Target, a cystatin domain-containing protein from Strongyloidea nematodes: MALKTTFLVPLLAFTIQNVISQGMPGGLTPQNPSDPSYMESAWKAAKDVNERASNSMYMMVPIKVVQVQTQVVAGINQNMEILYGDSTCRRGAIATSAVSAANCQLMPNGNRALYNVQLYARPWENYEQFTVTKIRDVAPGEQI

Starting design, a three-helix minibinder of 79 residues: SNKPLEVIILTIQQMVPIMQEYQAKGKSDEEFEKDAVKLFKEMYKMHGLYDPKKEKEQKEEQEEIIKQFIKVYRKIMGQ

Predicted complex (target, then binder):
């Protein structure tokens, strides 16, 4: 979208004044979980998920980003619910950092689990911090 | 829906606390500009707006927004 000068300065002034007077814009904003960037984040989070799922015989891979909320906090805070599932990669055969779409294929009949994945990112500093918590196991055939 | 405008607004919102942080740390406007360009690029990528074929055009627009942000921010803050 091309922003013409007649709109840019008023937009900036309004936005800057709102942030200054109200503090950060506040809470979590729902986002479209189908946007490819969230699945990219889900693959990056797979290392931490598989480190927490140490009892599994198989490395887990992301299936679907179920929900996304973001927040402005001098950086980008992404709070995601992500469905993971067992993959063809056996635990112990590769490092958790090596789990990737090229290396590990989703098992159709494997175990599945829902995880909360929080990503705090400052991309301009190449900083990412993942916080991962298992929500629950997901039954075969459960609609999510 | 006006997704490009929404992403630009979200990015401007983030630039405010980052500018405040840079000023508190004694970082220059030039350092802020460099990092804000990276921020815009990442925000565009995250929201499916990044187009490698239009990278130069997108960057030039983003740079103009950042330069105007600094001017407007400093005027509002009496700087």
């Amino acid at each position: 979208m091309a922003l013409k000068t007649t709109f840019l300065v008023p937009l900036l002034a309004f936005t800057i004044q709102n942030v200054i007077s109200q503090g950060m814009p506040g809470g979590l904003t729902p986002q479209n979980p189908s946007d490819p960037s969230y699945m990219e984040s889900a693959w990056k989070a797979a290392k931490d998920v598989n480190e927490r799922a140490s009892n599994s015989m198989y490395m887990m891979v992301p299936i679907k980003v179920v929900q996304v909320q973001t927040q402005v906090v001098a950086g980008i805070n992404q709070n995601m619910e992500i469905l993971y599932g067992d993959s063809t990669c056996r635990r112990g055969a590769i490092a958790t950092s090596a789990v990737s779409a090229a290396n590990c294929q989703l098992m159709p009949n494997g175990n599945r689990a829902l995880y909360n994945v929080q990503l705090y990112a400052r991309p301009w500093e190449n900083y990412e911090q993942f916080t991962v918590t298992k929500i629950r196991d997901v039954a075969p055939g459960e609609q999510i | 829906s006006n997704k490009p405008l929404e992403v630009i607004i979200l990015t401007i919102q983030q630039m405010v606390p980052i500018m405040q942080e840079y000023q508190a740390k004694g970082k220059s406007d030039e350092e802020f500009e460099k990092d804000a360009v990276k921020l815009f690029k990442e925000m565009y990528k995250m929201h499916g707006l990044y187009d490698p074929k239009k990278e130069k055009e997108q960057k030039e627009e983003q740079e103009e927004i950042i330069k105007q942000f600094i001017k407007v921010y400093r005027k509002i803050m009496g700087q």

The site on the target has two parts. One is a largely nonpolar helix near the N-terminus, presenting Leu8, Leu11, Leu12, Ile16 and Val19. The other brings together the loop from Val72 to Gly75, the strand residues Ile76 and Gln78, and the stretch from Arg122 to Glu125, which includes Trp124. Binder helix 3 lies against the first part, helix 2 against the second, and helix 1 spans both.

Every structure and effect on binding described here comes from calculation rather than experiment. Substitutions are always in the binder, and each candidate is compared with the template, the best design so far.

The first candidate changes proline 4 to glutamine, and predicted binding is unchanged. At the start of helix 1, the proline only grazes target Met1, whereas the glutamine hydrogen-bonds to its backbone. A bond to a presumably mobile chain end seems worth little, and the template stays.

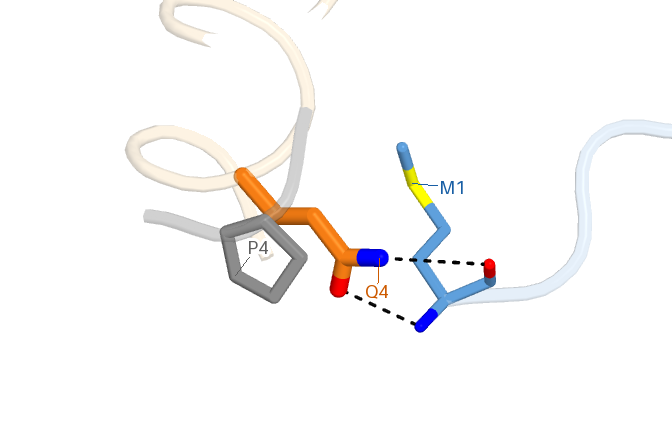
Proline 4 to glutamine beside target Met1, with the old side chain in gray, the new one in orange and target residues in blue. Dashes in these pictures mark polar contacts in a single prediction; a bond that most other predictions lack is treated as absent in the text.

Changing phenylalanine 69 to leucine is disfavored by the calculation. The ring, on helix 3, rests against target Leu12 and Ile16, and with leucine the binder cannot be placed reliably. The smaller side chain may cover this nonpolar patch less well, at least in the starting design.

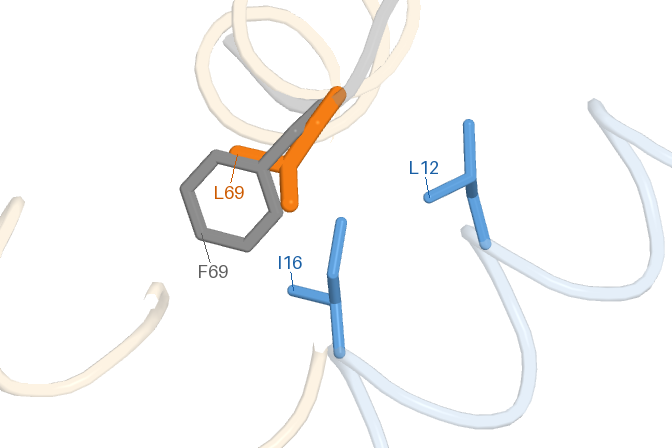
Phenylalanine 69 to leucine, with target Leu12 and Ile16.

A candidate combining isoleucine 18 to valine, alanine 36 to methionine and phenylalanine 69 to leucine is predicted to bind more tightly. Val18 keeps the isoleucine's contacts with target Ala74 and Trp124. Met36 reaches from helix 2 to that same tryptophan, where alanine made no lasting contact, while Leu69 holds only target Leu12. Extra packing around the indole plausibly offsets a leucine that did poorly alone, though Val18 and Met36 cannot be credited separately. All three enter the template.

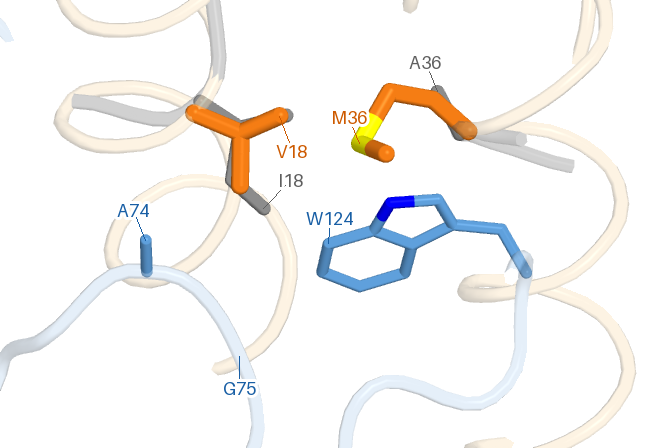
Isoleucine 18 to valine and alanine 36 to methionine, with target Ala74, Gly75 and Trp124.

Replacing proline 17 with leucine is predicted to stabilize the complex. From helix 1, the proline touches target Val73 and Ala74; leucine keeps both and adds Val19, Met24 and Val72, bridging the two parts of the site. Binder Tyr22 also gains a hydrogen bond to target Trp124. The benefit probably comes from burying more nonpolar surface, and perhaps from restoring a backbone NH to the helix. Leu17 is carried forward.

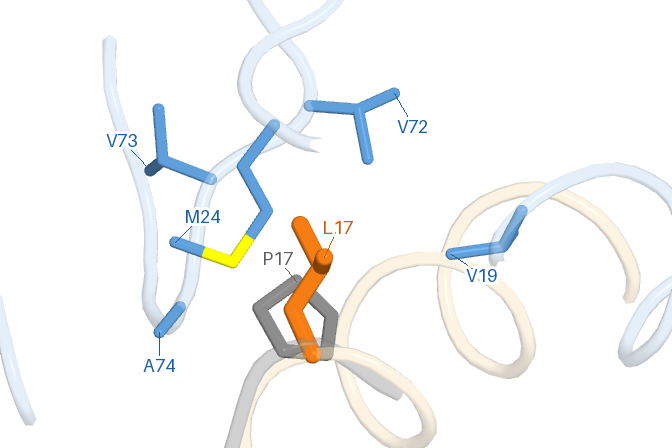
Proline 17 to leucine among target Val19, Met24, Val72, Val73 and Ala74.

With leucine 5 to alanine, glutamine 14 to proline and leucine 39 to threonine, predicted binding is greatly reduced. Leu5 had little contact to lose, but Pro14 gives up the glutamine's hydrogen bond to the backbone of target Gly75 and may distort helix 1. Thr39 still meets target Pro123 and Trp124 but falls short of Ile76. Either of those changes could account for the drop.

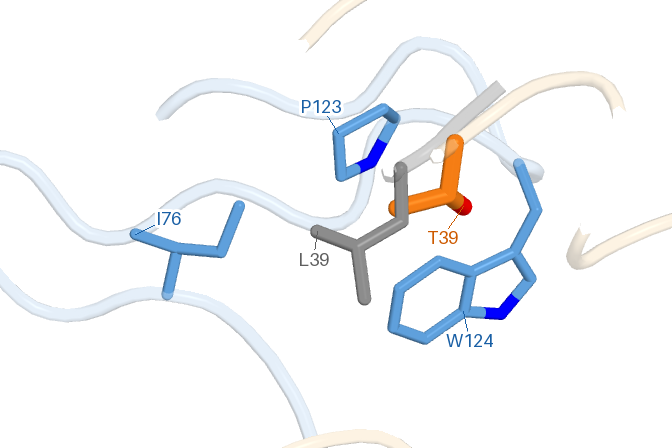
Leucine 39 to threonine, with target Ile76, Pro123 and Trp124.

The calculation strongly disfavors a candidate carrying proline 4 to methionine, valine 18 to serine and leucine 69 to isoleucine. No dependable pose emerges, so only the old contacts offer clues. Serine puts a small polar group where valine lay against target Ala74 and Trp124, and the β-branched isoleucine may fit target Leu12 less well. Both seem likelier causes than peripheral position 4.

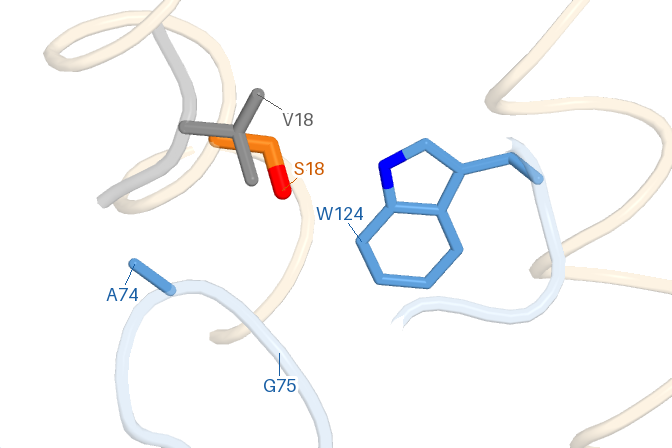
Valine 18 to serine, with target Ala74, Gly75 and Trp124.

Asparagine 2 to arginine, proline 4 to glycine and isoleucine 9 to valine together leave predicted binding about the same. The first two give up faint contacts with target Met1, and Val9 packs against target Leu11 as isoleucine does. The binder's N-terminal tip appears to contribute little, and the template is kept.

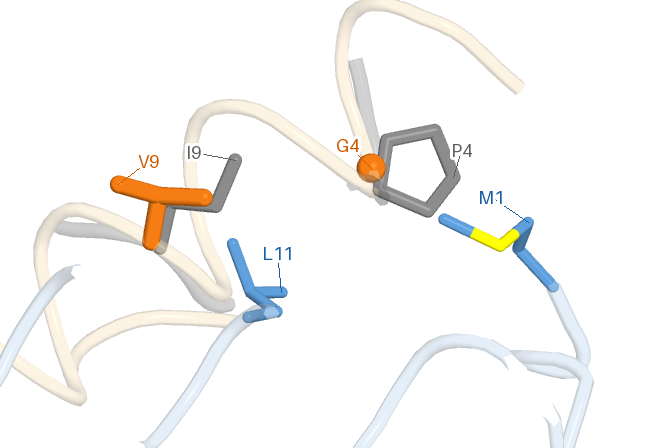
Isoleucine 9 to valine and proline 4 to glycine, with target Met1 and Leu11.

Proline 4 to glutamine, now on the current template, again makes no real difference to predicted binding. This time the glutamine packs against target Met1, again to no apparent benefit, and it is not adopted.

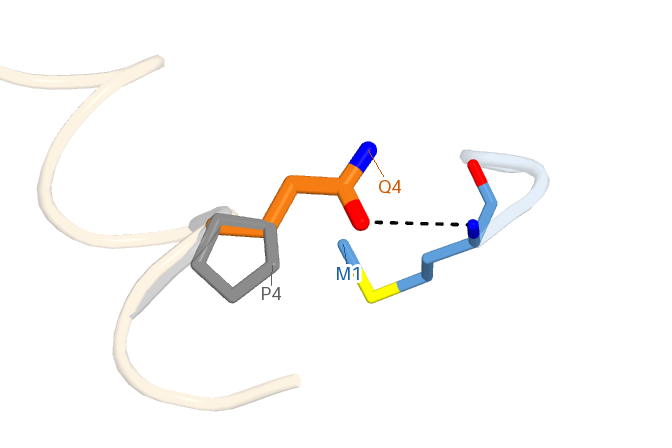
Proline 4 to glutamine next to target Met1.

A candidate with glutamate 21 to methionine, tyrosine 22 to glutamate and leucine 69 to glutamate is predicted to bind far more weakly. Its placement is uncertain, but it removes the side chains that form a salt bridge with target Arg122, hydrogen-bond to Trp124 and pack against Leu12. The new carboxylate at 69 would also face a nonpolar surface, where shedding water is costly. The individual penalties cannot be separated.

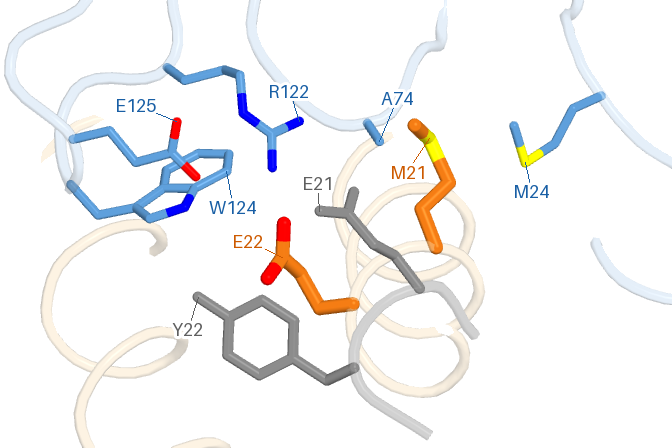
Glutamate 21 to methionine and tyrosine 22 to glutamate, laid onto the template's pose near target Arg122, Trp124 and Glu125.

Combining leucine 17 to proline, aspartate 35 to histidine and glutamate 61 to methionine is predicted to destabilize the complex severely. Pro17 retains only target Ala74, and the hydrogen bond from binder Tyr22 disappears. His35 still lies against target Trp124, while Met61 loses the glutamate's contact with target Met1. Since leucine at 17 helped on its own, its reversal is the leading suspect.

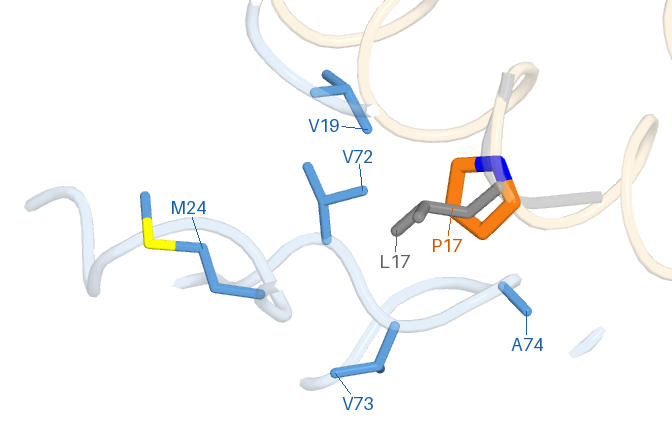
Leucine 17 to proline, with target Val19, Met24, Val72, Val73 and Ala74.

Predicted binding falls sharply with glutamine 13 to valine, tyrosine 22 to phenylalanine and methionine 46 to lysine. Val13 keeps target Val19 but loses Val72, and Phe22, lacking the hydroxyl, cannot hydrogen-bond to target Trp124. On helix 2, Lys46 trades packing against target Ser37, Ile76 and Gln78, plus a backbone hydrogen bond to Ser37, for a hydrogen bond to Gln78. That looks a poor exchange, although all three substitutions may contribute.

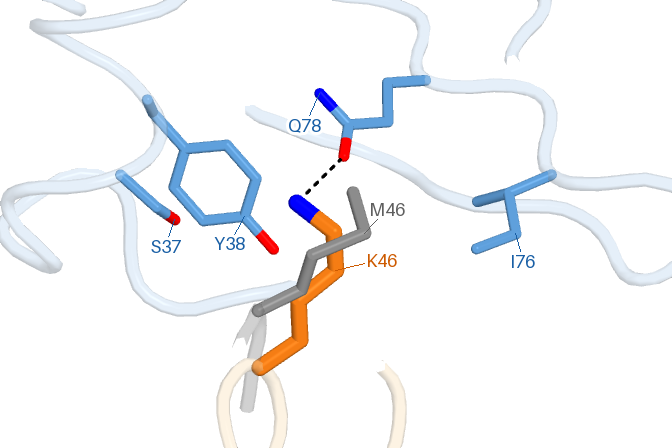
Methionine 46 to lysine, with target Ser37, Tyr38, Ile76 and Gln78.

Glutamine 13 to tyrosine, aspartate 35 to leucine and tyrosine 73 to lysine give a candidate predicted to bind more weakly. Tyr13 actually extends the interface, reaching target Pro25 and Gly26 and hydrogen-bonding to the backbone of Met24 and Gly26, and Leu35 stays on target Trp124. On helix 3, however, Lys73 hardly meets target Ile16, which the aromatic ring covered, and binder Val18 slips off Trp124. These losses may outweigh the added contacts.

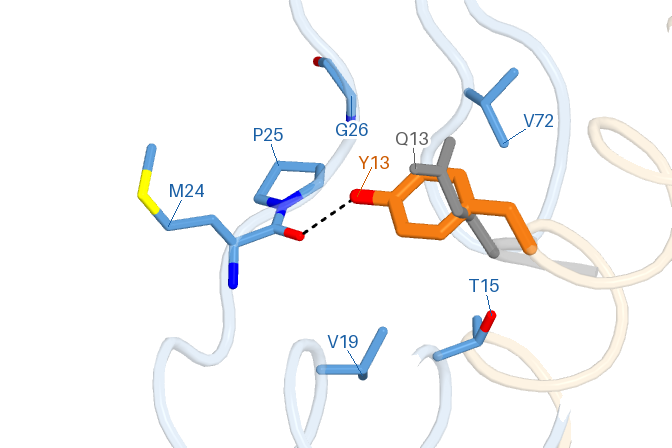
Glutamine 13 to tyrosine, with target Val19, Met24, Pro25, Gly26 and Val72.

Glutamine 13 to threonine alone reduces predicted binding. Glutamine spans target Val19 and Val72, whereas threonine reaches only Val72, and binder Leu39 and Met46 lose contacts farther away. A short, β-branched residue may seat helix 1 less well, though the contacts do not settle the cause.

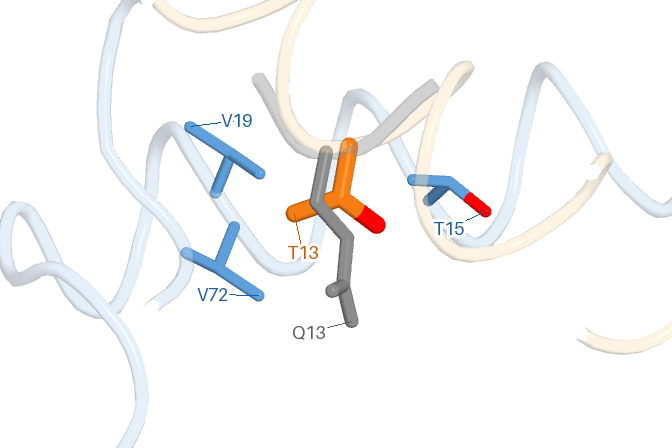
Glutamine 13 to threonine, with target Thr15, Val19 and Val72.

The set of lysine 38 to leucine, glutamate 61 to isoleucine and isoleucine 76 to serine is disfavored by the calculation. Leu38 keeps the contact with target Trp124, and Ile61 lets go of target Met1. Near the end of helix 3, binder Ile76 packs against target Ile16 and Gln17, but serine merely brushes Gln17 and Ile20. Uncovering that nonpolar surface is the most plausible cost.

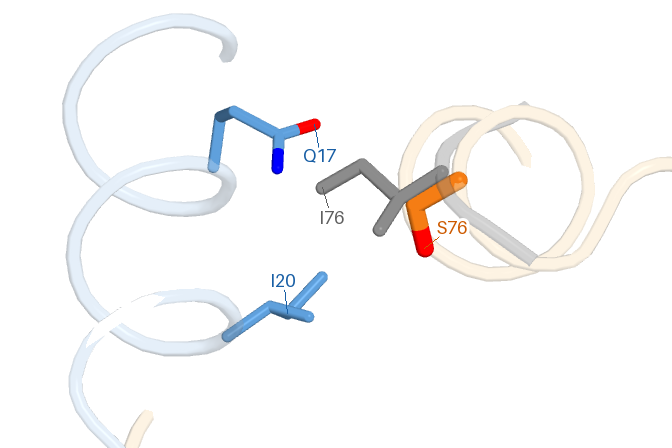
Isoleucine 76 to serine near target Gln17 and Ile20, with the old binder laid onto the new pose.

When glutamine 13 goes to serine, leucine 69 to aspartate and tyrosine 73 to glutamate, predicted binding is much reduced. The model finds no convincing pose. Acidic groups replace side chains that covered target Leu12 and Ile16, neither of which can compensate a charge, and the shortening at position 13 may add to the damage.

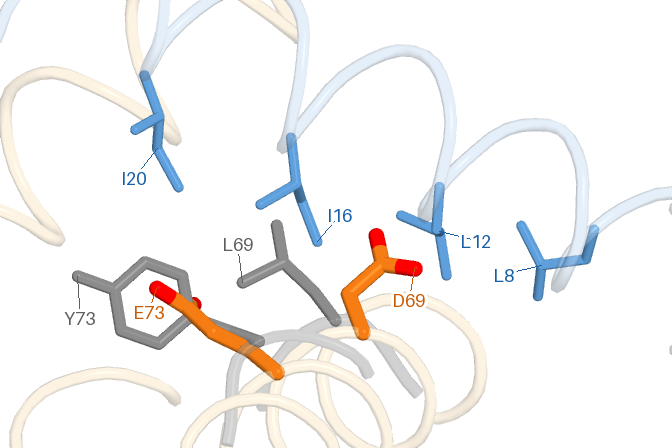
Tyrosine 73 to glutamate and leucine 69 to aspartate, laid onto the template's pose beside target Leu8, Leu12, Ile16 and Ile20.

For leucine 5 to glutamine, leucine 39 to tyrosine and lysine 45 to glutamate, predicted binding is essentially unchanged. Tyr39 preserves the packing against target Ile76, Pro123 and Trp124 and adds a hydrogen bond to the Gly75 backbone, while positions 5 and 45 are marginal before and after. Binder Gln13 shifts from target Val19 and Val72 to Thr15. Position 39 seems to have room for a ring, but the template stands.

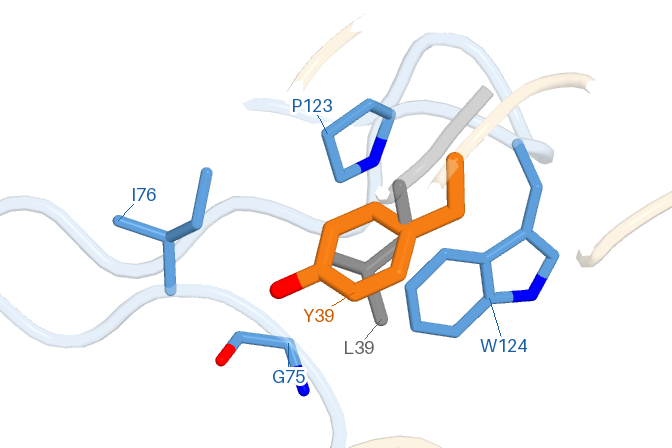
Leucine 39 to tyrosine, with target Gly75, Ile76, Pro123 and Trp124.

Changing arginine 74 to lysine is neutral in the calculation. Neither side chain on helix 3 makes lasting contact with the target, and the charge is conserved. The arginine stays.

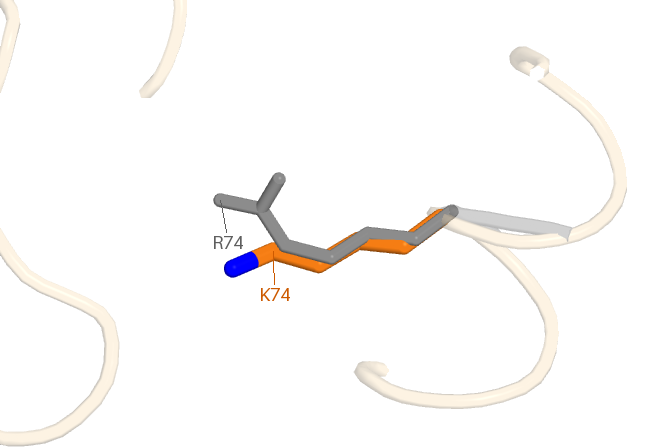
Arginine 74 to lysine, with no target residue close enough to draw.

A candidate with valine 37 to proline, glutamate 42 to alanine and glutamate 61 to methionine is predicted to bind more tightly. Position 37 stays clear of the target, Ala42 keeps target Pro123 but loses Ile76, and Met61 only skims target Met1. Binder Met46 shifts its packing from target Ser37 to Tyr38, and binder Ile76 picks up Ala13. These small changes do not clearly explain the gain, although removing carboxylates from beside nonpolar residues may help. All three substitutions are kept.

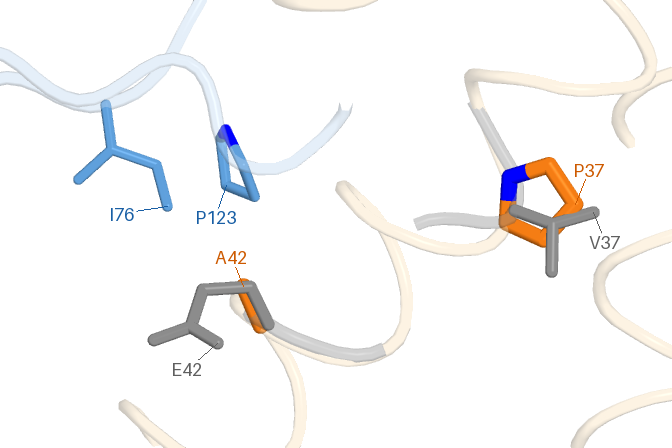
Glutamate 42 to alanine and valine 37 to proline, with target Ile76 and Pro123.

This candidate is the best of the run, and it is predicted to bind far more tightly than the starting design. Its sequence: SNKPLEVIILTIQQMVLVMQEYQAKGKSDEEFEKDMPKLFKAMYKMHGLYDPKKEKEQKEMQEEIIKQLIKVYRKIMGQ

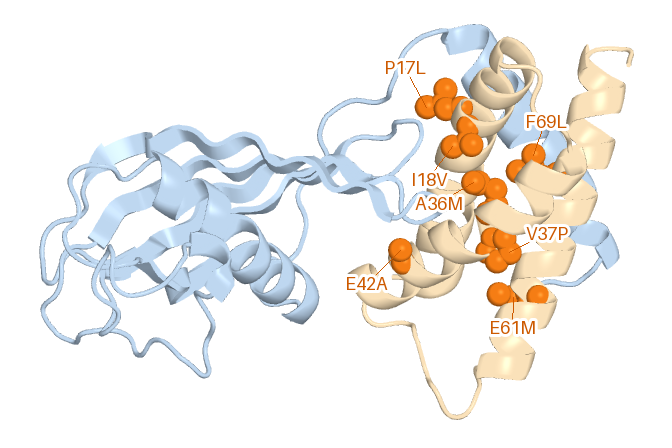
The final complex, with the target in pale blue, the binder in pale orange and side chains that differ from the start as orange spheres.

The predictions favor a binder that covers both parts of this site with nonpolar side chains. The clearest single lesson is leucine rather than proline at 17, between target Val19 and the Val72 to Ala74 loop. Around target Trp124, Pro123 and Ile76, the favored arrangement has Val18, Met36, Met46 and a large residue at 39, either leucine or tyrosine. Along the target helix, binder Ile12, Val16, Leu69, Val72, Tyr73 and Ile76 supply the packing, though leucine at 69 is favored only in company with Val18 and Met36.

The polar contacts that persist are Gln14 to the target Gly75 backbone, Glu21 to Arg122 and Tyr22 to Trp124, none tested alone, and glutamine remains the preferred residue at 13. Largely on the evidence of combined substitutions, the calculations argue against charges at 46, 69 and 73, small polar residues at 13, 18, 39 and 76, and proline at 14. The binder's N-terminal tip and position 74 appear tolerant, with little predicted binding to gain there.